# Substitutions in a minibinder against a DUF2255 family protein

The target was a DUF2255 family protein from Actinomycetes.

Target sequence: MSGWTEEQLDGIGGTGEIRITSRGDDGELRRSRIIWVVREGDELYVRSVNGSGAAWYRGTRDHLAGHVSADGVEADVAFEDADDSLDDRIDAAYRAKYGAGSAAVDQITSPDARATTMRLVPDPA

Starting binder sequence: SNNPFAGFDAVQLDWALDDHSSNVFILTGRAEKIEREAKENGGKKTPADRMKFVLYRQEIAKVALLERIIANQ

Structure prediction before any mutation:
Amino acid sequence: MSGWTEEQLDGIGGTGEIRITSRGDDGELRRSRIIWVVREGDELYVRSVNGSGAAWYRGTRDHLAGHVSADGVEADVAFEDADDSLDDRIDAAYRAKYGAGSAAVDQITSPDARATTMRLVPDPA
Amino acid sequence: SNNPFAGFDAVQLDWALDDHSSNVFILTGRAEKIEREAKENGGKKTPADRMKFVLYRQEIAKVALLERIIANQ
Repeated sequence: MSGWTEEQLDGIGGTGEIRITSRGDDGELRRSRIIWVVREGDELYVRSVNGSGAAWYRGTRDHLAGHVSADGVEADVAFEDADDSLDDRIDAAYRAKYGAGSAAVDQITSPDARATTMRLVPDPA
Repeated sequence: SNNPFAGFDAVQLDWALDDHSSNVFILTGRAEKIEREAKENGGKKTPADRMKFVLYRQEIAKVALLERIIANQ
């Protein structure tokens, strides 16, 4: 069961582009990156379009903790790897949100991107 | 003639590739949206749209250059 509020789902999940970052060893936020996000049910999911070697994705692996923001709506989050059984549903969410014929959607639904699928888990207030 | 990444170490090259590749992905999505909207209106690219595509192509070139540099390390 998700801990997202409706405001967070609408604001973060409803925007086309979000800023995401991870926490480093000192607890400080690293440089943010603009990425895509999709909602499936009451959960939010992200992928690294460039696969597991991308710097922002590698940064998540240290502490699985970070921050997301979109249009003034913000949350501290944990990152949880999504079960690969969700991959087809999450692909469909990208196609619905960004366009089934999109080359960018083809990239973020590629096998390398699918392997990086993470659920965003909001930290308790 | 100038290489904007001259003197970068391996960590700096990795970050630069990640940064510019992320820009290319986002700009691809934005460019596709412009093309869809223009197509529905029979439209042509405005001067502002044309500038966005120039910037997009510049980011693509930076990624290609970074990939070549890294491959030759």

However plausible, the structures and binding effects reported here were computed rather than measured.

## D18T+E32K

Predicted effect of D18T+E32K on binding: a large impairment relative to the starting design, which served as the reference. In the binder's first helix, D18 had formed a salt bridge with target R33, while E32 had hydrogen-bonded to target S102 and the backbone of A103 and A104. Without these carboxylates, the variant could not be placed reliably on the target. Either substitution could have been responsible.

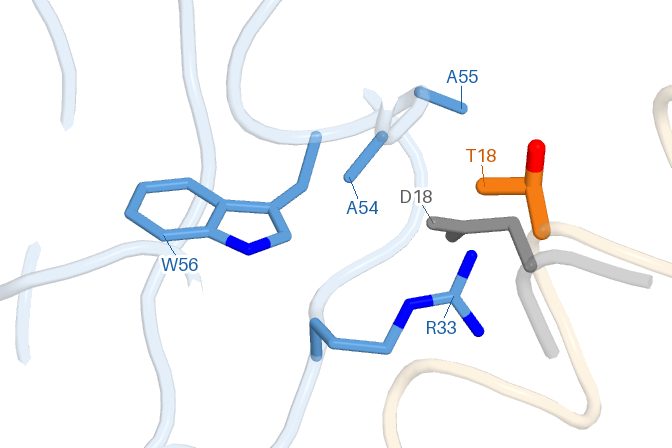
D18T overlaid on the reference pose near target R33, A54, A55 and W56, with the old side chain gray, the new one orange and target residues blue. In every panel, a dashed line is a polar contact in that particular model; the description keeps to bonds found in a majority of the models.

## R30K

R30K was predicted to be unfavorable for binding. Lysine at this first-helix position kept the salt bridge with target E17, and binder S22 gained a hydrogen bond to the backbone of target I34. The contacts therefore did not explain the decline, although arginine's broader guanidinium group may pair better with a carboxylate.

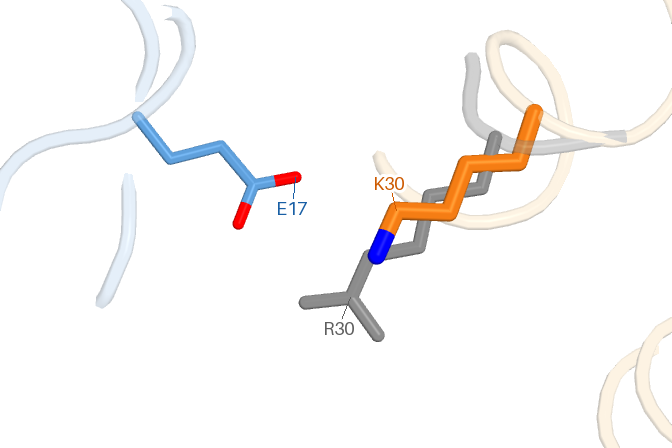
R30K beside target E17.

## D18F+F25L

With D18F+F25L, the binder's engagement with the target was expected to be severely impaired. Binder F25 had rested against a hydrophobic patch formed by target W36, V49, A104 and I108. Leucine offered less surface to cover that patch, and phenylalanine at position 18 could not pair with the charge of target R33. No dependable pose emerged, and the two effects could not be separated.

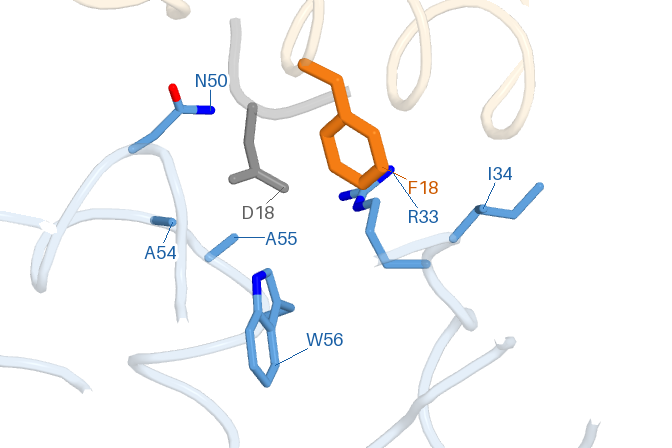
D18F overlaid on the reference pose, with target R33, N50, A55 and their neighbors.

## Q12R

The prediction for Q12R was a probable impairment. Neither side chain at this first-helix position touched the target consistently. Elsewhere, binder D14 lost its salt bridge with target R58, and binder W15 and D18 lost their packing against target A55. New hydrogen bonds, from binder S21 to target N50 and from binder R36 to the backbone of target Y98, apparently did not compensate. Added positive charge may have been unwelcome in a segment facing target arginines.

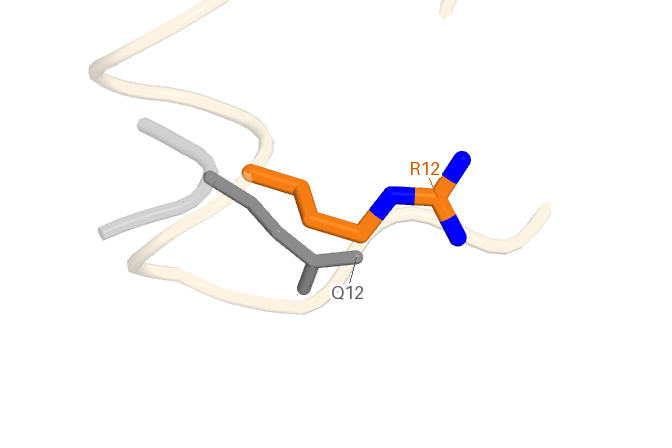
Q12R, with no target residue near enough to be drawn.

## D18P

D18P was computed to be highly unfavorable for binding. Proline made no lasting target contact, so the salt bridge from position 18 to target R33 disappeared. The pose also shifted, and the salt bridges from binder D14 to target R58 and from binder D19 to target R33 were lost. Proline lacks a backbone amide hydrogen and may have distorted the helix as well as removing a charge.

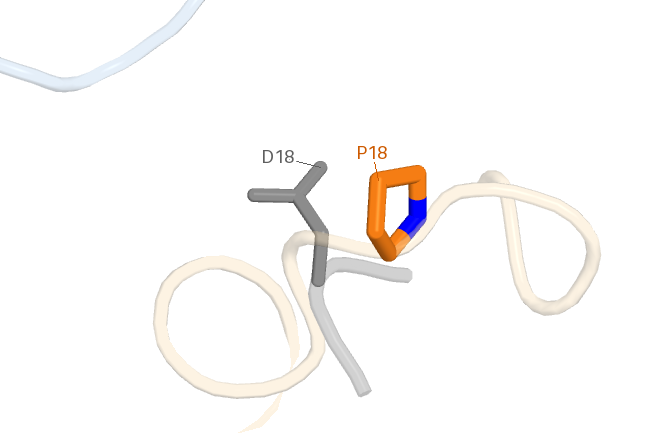
D18P, with the old binder overlaid on the new pose and no target residue near enough to be drawn.

## I26L

A binder carrying I26L was predicted to engage the target less well. In the first helix, I26 had packed against target E17 and the strand residues I34 and I35. Leucine kept E17 and I34 but lost I35, while binder S22 gained a hydrogen bond to the backbone of target I34. Because the two side chains match in size and are similarly hydrophobic, the result suggested that isoleucine's branching fitted the strand better.

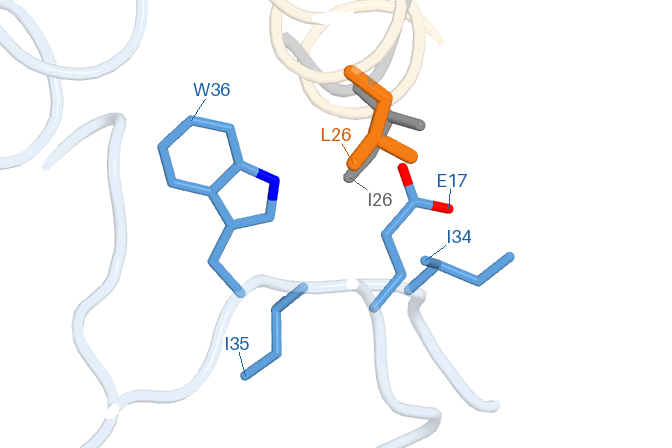
I26L with target E17, I34, I35 and W36.

## F25W+I26N

Modelled effect of F25W+I26N: a large impairment. These adjacent binder residues had covered nonpolar target surface, including I34, I35, W36 and I108, and the variant found no convincing placement. Tryptophan may have been too bulky, or asparagine too polar for the target's isoleucines, but neither was tested alone.

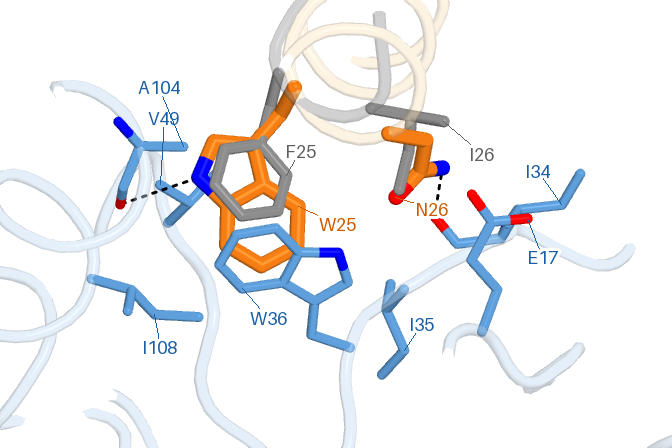
F25W+I26N with target E17, I34, I35, W36, V49, A104 and I108.

## I26R+E32S

I26R+E32S was strongly unfavorable for predicted binding. Arginine brought a long, charged side chain to a position that had packed on target I34 and I35. Serine was probably too short to reproduce glutamate's hydrogen bonds around target S102, A103 and A104. Both explanations remained inferences, since the bound arrangement was uncertain.

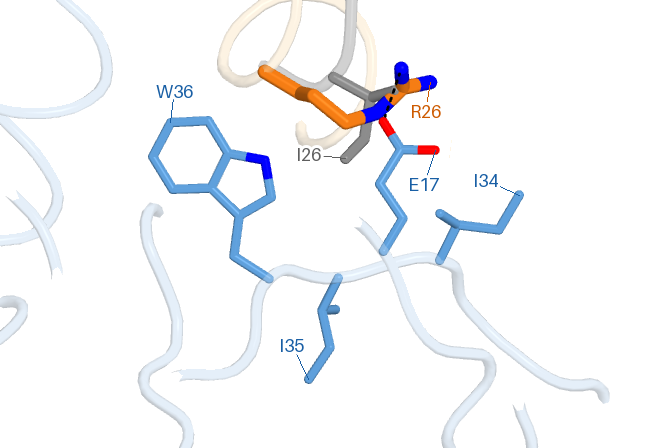
I26R with target E17, I34, I35 and W36.

## W15Q+R30M

On taking up W15Q+R30M, the binder was expected to engage the target far more poorly. Binder W15 had lain against target R31, R33 and A55, where a broad aromatic ring suits the flat faces of arginines. Glutamine removed that ring, and methionine removed the charge that had paired with target E17. No trustworthy pose was obtained, and the share of each loss was unknown.

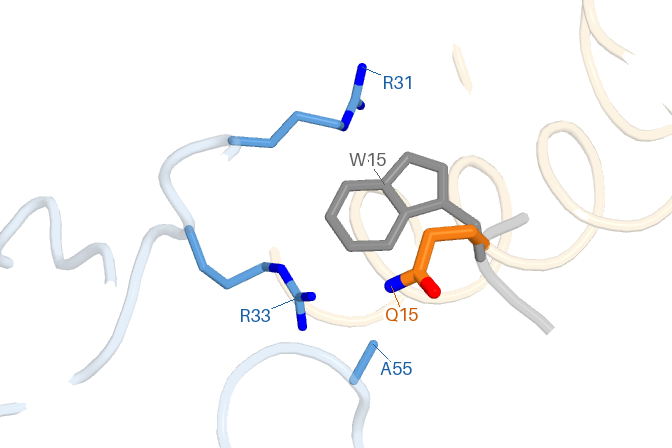
W15Q with target R31, R33 and A55.

## D18G

For D18G, the computed outcome was a probable impairment. Glycine gave up the salt bridge with target R33 and the packing on target A55, and only grazed target N50. Binder S21 and R36 gained hydrogen bonds to target N50 and the Y98 backbone, respectively. The penalty was smaller than for proline, consistent with a cost for losing aspartate and a further cost for straining the helix.

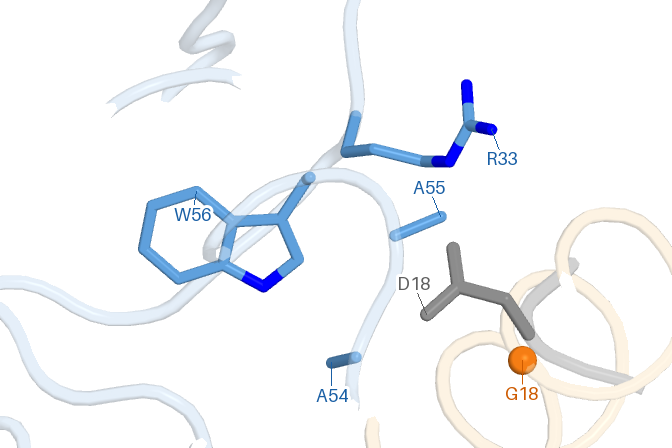
D18G with target R33, A54, A55 and W56.

## D18E+E32R

D18E+E32R was modelled as unfavorable for binding. Binder E18 hydrogen-bonded to the backbone of target A55 but did not pair with target R33, and binder R32 held no stable contact. The pose moved: binder N23 reached target I34, while binder D14 lost target R58 and binder F25 lost target W36 and I108. Side-chain length may matter at position 18, though the charge reversal at 32 could also explain the result. The starting design remained the reference.

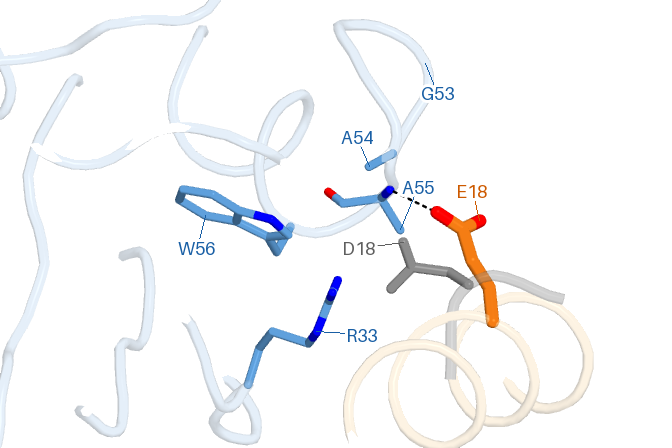
D18E with target R33, G53, A54, A55 and W56.

## D19F+S22N

With D19F+S22N in the first helix, engagement with the target was predicted to be enhanced, and this variant became the reference. Binder N22 kept serine's packing against target R33 and added a hydrogen bond to the backbone of target I34, plausibly because its longer amide side chain reached the strand more readily. Binder F19 lost the salt bridge and merely brushed target S32 and R33, and binder I26 ceased packing on target E17. The contacts pointed to S22N as the useful change, although it was not isolated.

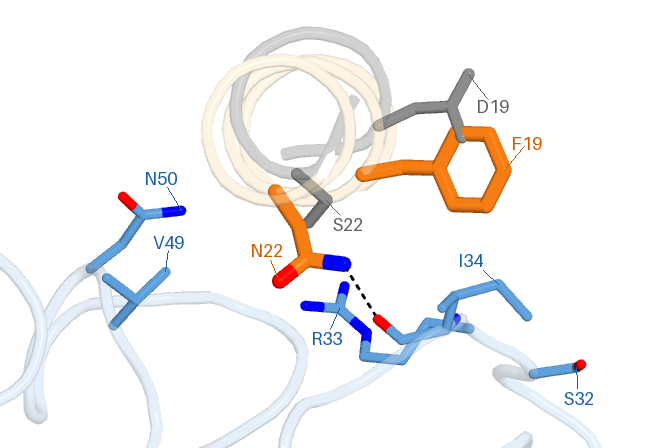
D19F+S22N with target S32, R33, I34, V49 and N50.

## S21E+N22V

Predicted effect of S21E+N22V against the new reference: an impairment. Binder position 21 made only glancing contact with target N50 as either serine or glutamate. Binder V22 still packed against target R33, but its nonpolar side chain could not hydrogen-bond to target I34. That loss was the likelier cause, and a new hydrogen bond from the backbone of binder F19 to target R33 did not rescue the variant.

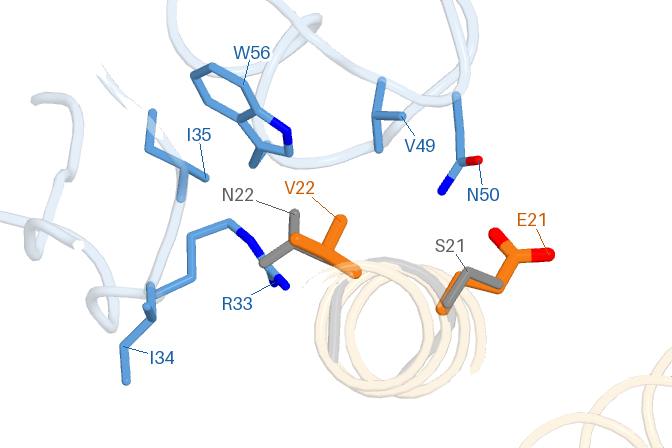
S21E+N22V with target R33, I34, N50 and their neighbors.

## D18R

D18R was predicted to be very unfavorable for binding. In the reference, binder D18 paired with target R33, packed on target A54 and A55, and hydrogen-bonded to target N50 and the backbone of A55 and W56. This site appeared suited to a compact, negative hydrogen-bond acceptor. Arginine is a large, positive donor, and the variant had no well-defined pose.

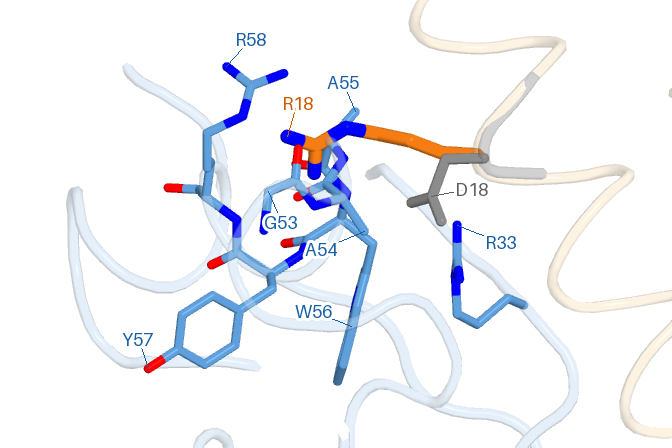
D18R overlaid on the reference pose, with target R33 and G53 through R58.

## T28I+E32I

A binder bearing T28I+E32I was expected to engage the target much less well. Binder T28 had packed on target A104, and binder E32 had bonded to the backbone at the start of a target helix, where exposed amide groups typically favor a carboxylate. Isoleucine could not supply such bonds, and no reliable complex was modelled. Every variant that replaced E32 fared worse, but each carried a second substitution.

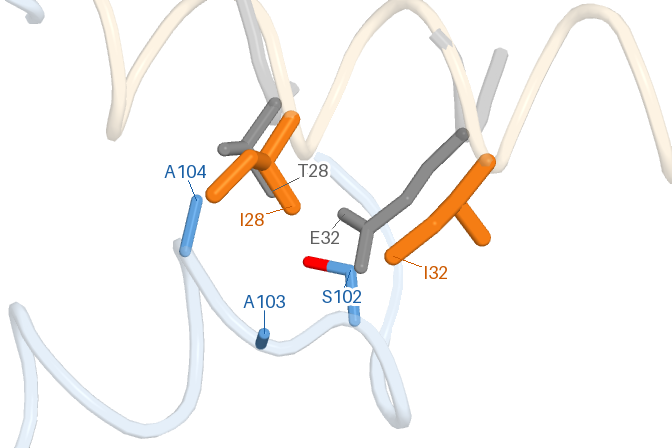
T28I+E32I with target S102, A103 and A104.

## N22I+F25L

The prediction for N22I+F25L was a severe impairment. Isoleucine removed the amide that had bonded to target I34, and leucine removed the ring that had covered target W36, V49, A104 and I108. The binder's placement became uncertain. Both variants containing F25L fared very poorly, suggesting a need for phenylalanine, though each also removed a polar interface residue.

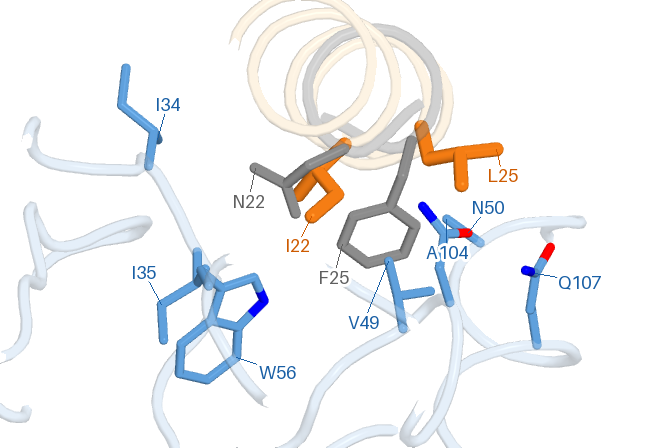
N22I+F25L with target I34, I35, V49, A104 and their neighbors.

## F19D+Y56R

F19D+Y56R was computed to be favorable for binding, and both substitutions were carried into the reference. The restored binder D19 formed salt bridges with target R31 and R33, where phenylalanine had made little contact. Position 56, in the binder's second helix, had no persistent target contact before or after. Charge pairing was the simplest explanation, although a contribution from Y56R could not be excluded.

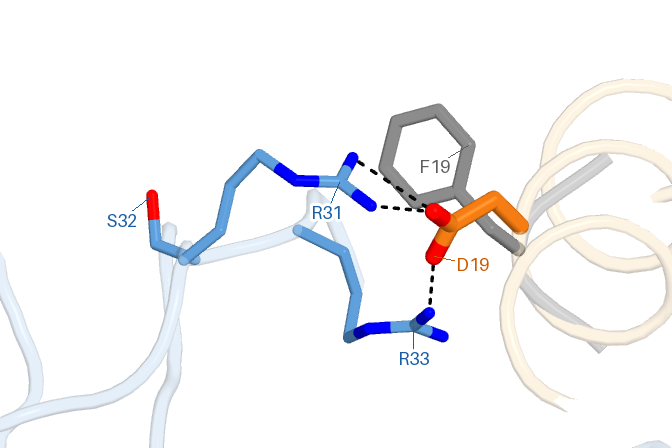
F19D with target R31, S32 and R33.

## K52V

With K52V added, the binder's engagement was predicted to be enhanced, and the variant became the reference. Neither lysine nor valine at this second-helix position contacted the target steadily. Binder D18 nevertheless exchanged its packing on target A55 for hydrogen bonds to target N50 and the A55 backbone. The effect was presumably indirect, perhaps through helix packing or reduced positive charge, but the contacts did not establish a mechanism.

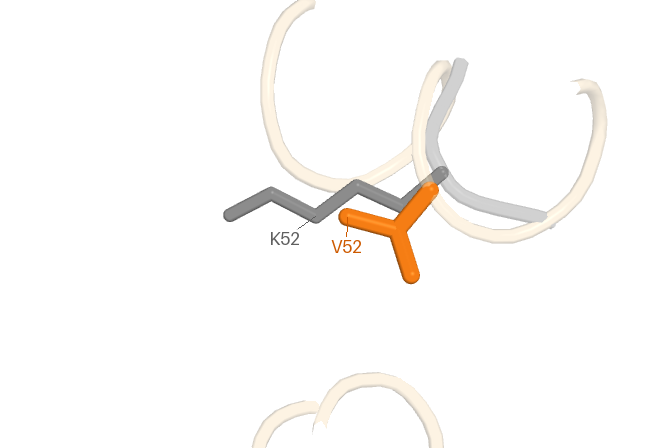
K52V, with no target residue near enough to be drawn.

## V11D+N22S

Computed effect of V11D+N22S: a probable impairment, leaving the reference unchanged. Binder position 11 made no steady target contact in either form. Binder S22 lost the hydrogen bond to target I34 and only skimmed target R33, I34 and N50. Binder D18 also lost its hydrogen bonds to target N50 and A55, and packing on target E17 passed from binder R30 to I26. The result again supported asparagine at position 22, with V11D a possible contributor.

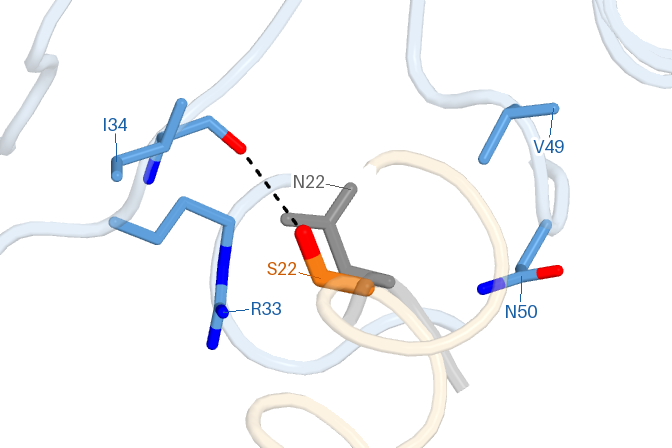
N22S with target R33, I34, V49 and N50.

## Overall ranking and interface preferences

The best design carried S22N+K52V+Y56R relative to the start. It ranked far above the starting design in predicted binding, and its interface was modelled with confidence.

Final binder sequence: SNNPFAGFDAVQLDWALDDHSNNVFILTGRAEKIEREAKENGGKKTPADRMVFVLRRQEIAKVALLERIIANQ

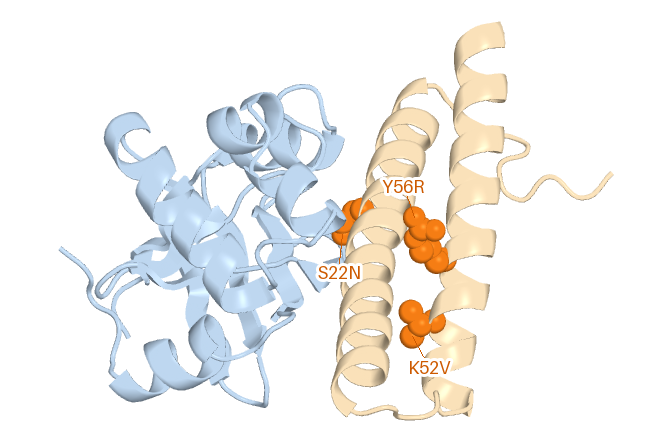
The whole final complex, with the target pale blue, the binder pale orange and the side chains that differ from the start as orange spheres.

The predictions favored a binder whose first helix carried the interface. At one end, acidic residues met the target's arginines: binder D14 paired with target R58, binder D18 with target R33, and binder D19 with target R31 and R33. Aspartate at 18 had the most direct support, since glycine, proline and arginine each lowered predicted binding alone. Beside these acids, the aromatic binder W15 packed on target R30, A55 and W56 in the final model.

In the middle of the helix, the predictions favored asparagine at 22 for the backbone of target I34, phenylalanine at 25 for the hydrophobic patch, and isoleucine at 26 for target I34 and I35. Farther along, they favored arginine at 30 for target E17 and glutamate at 32 for target S102, A103 and A104. The evidence at binder positions 15, 19, 22, 25 and 32 came only from paired substitutions. Away from the interface, valine was preferred to lysine at 52.

The predictions argued against positive charge at binder positions 12, 18 and probably 32, proline within the binding helix, polar residues at 26, and nonpolar replacements for side chains that bonded to the target backbone. Even the conservative I26L and R30K were disfavored, suggesting that this target required matching side-chain shape as well as charge and hydrophobicity.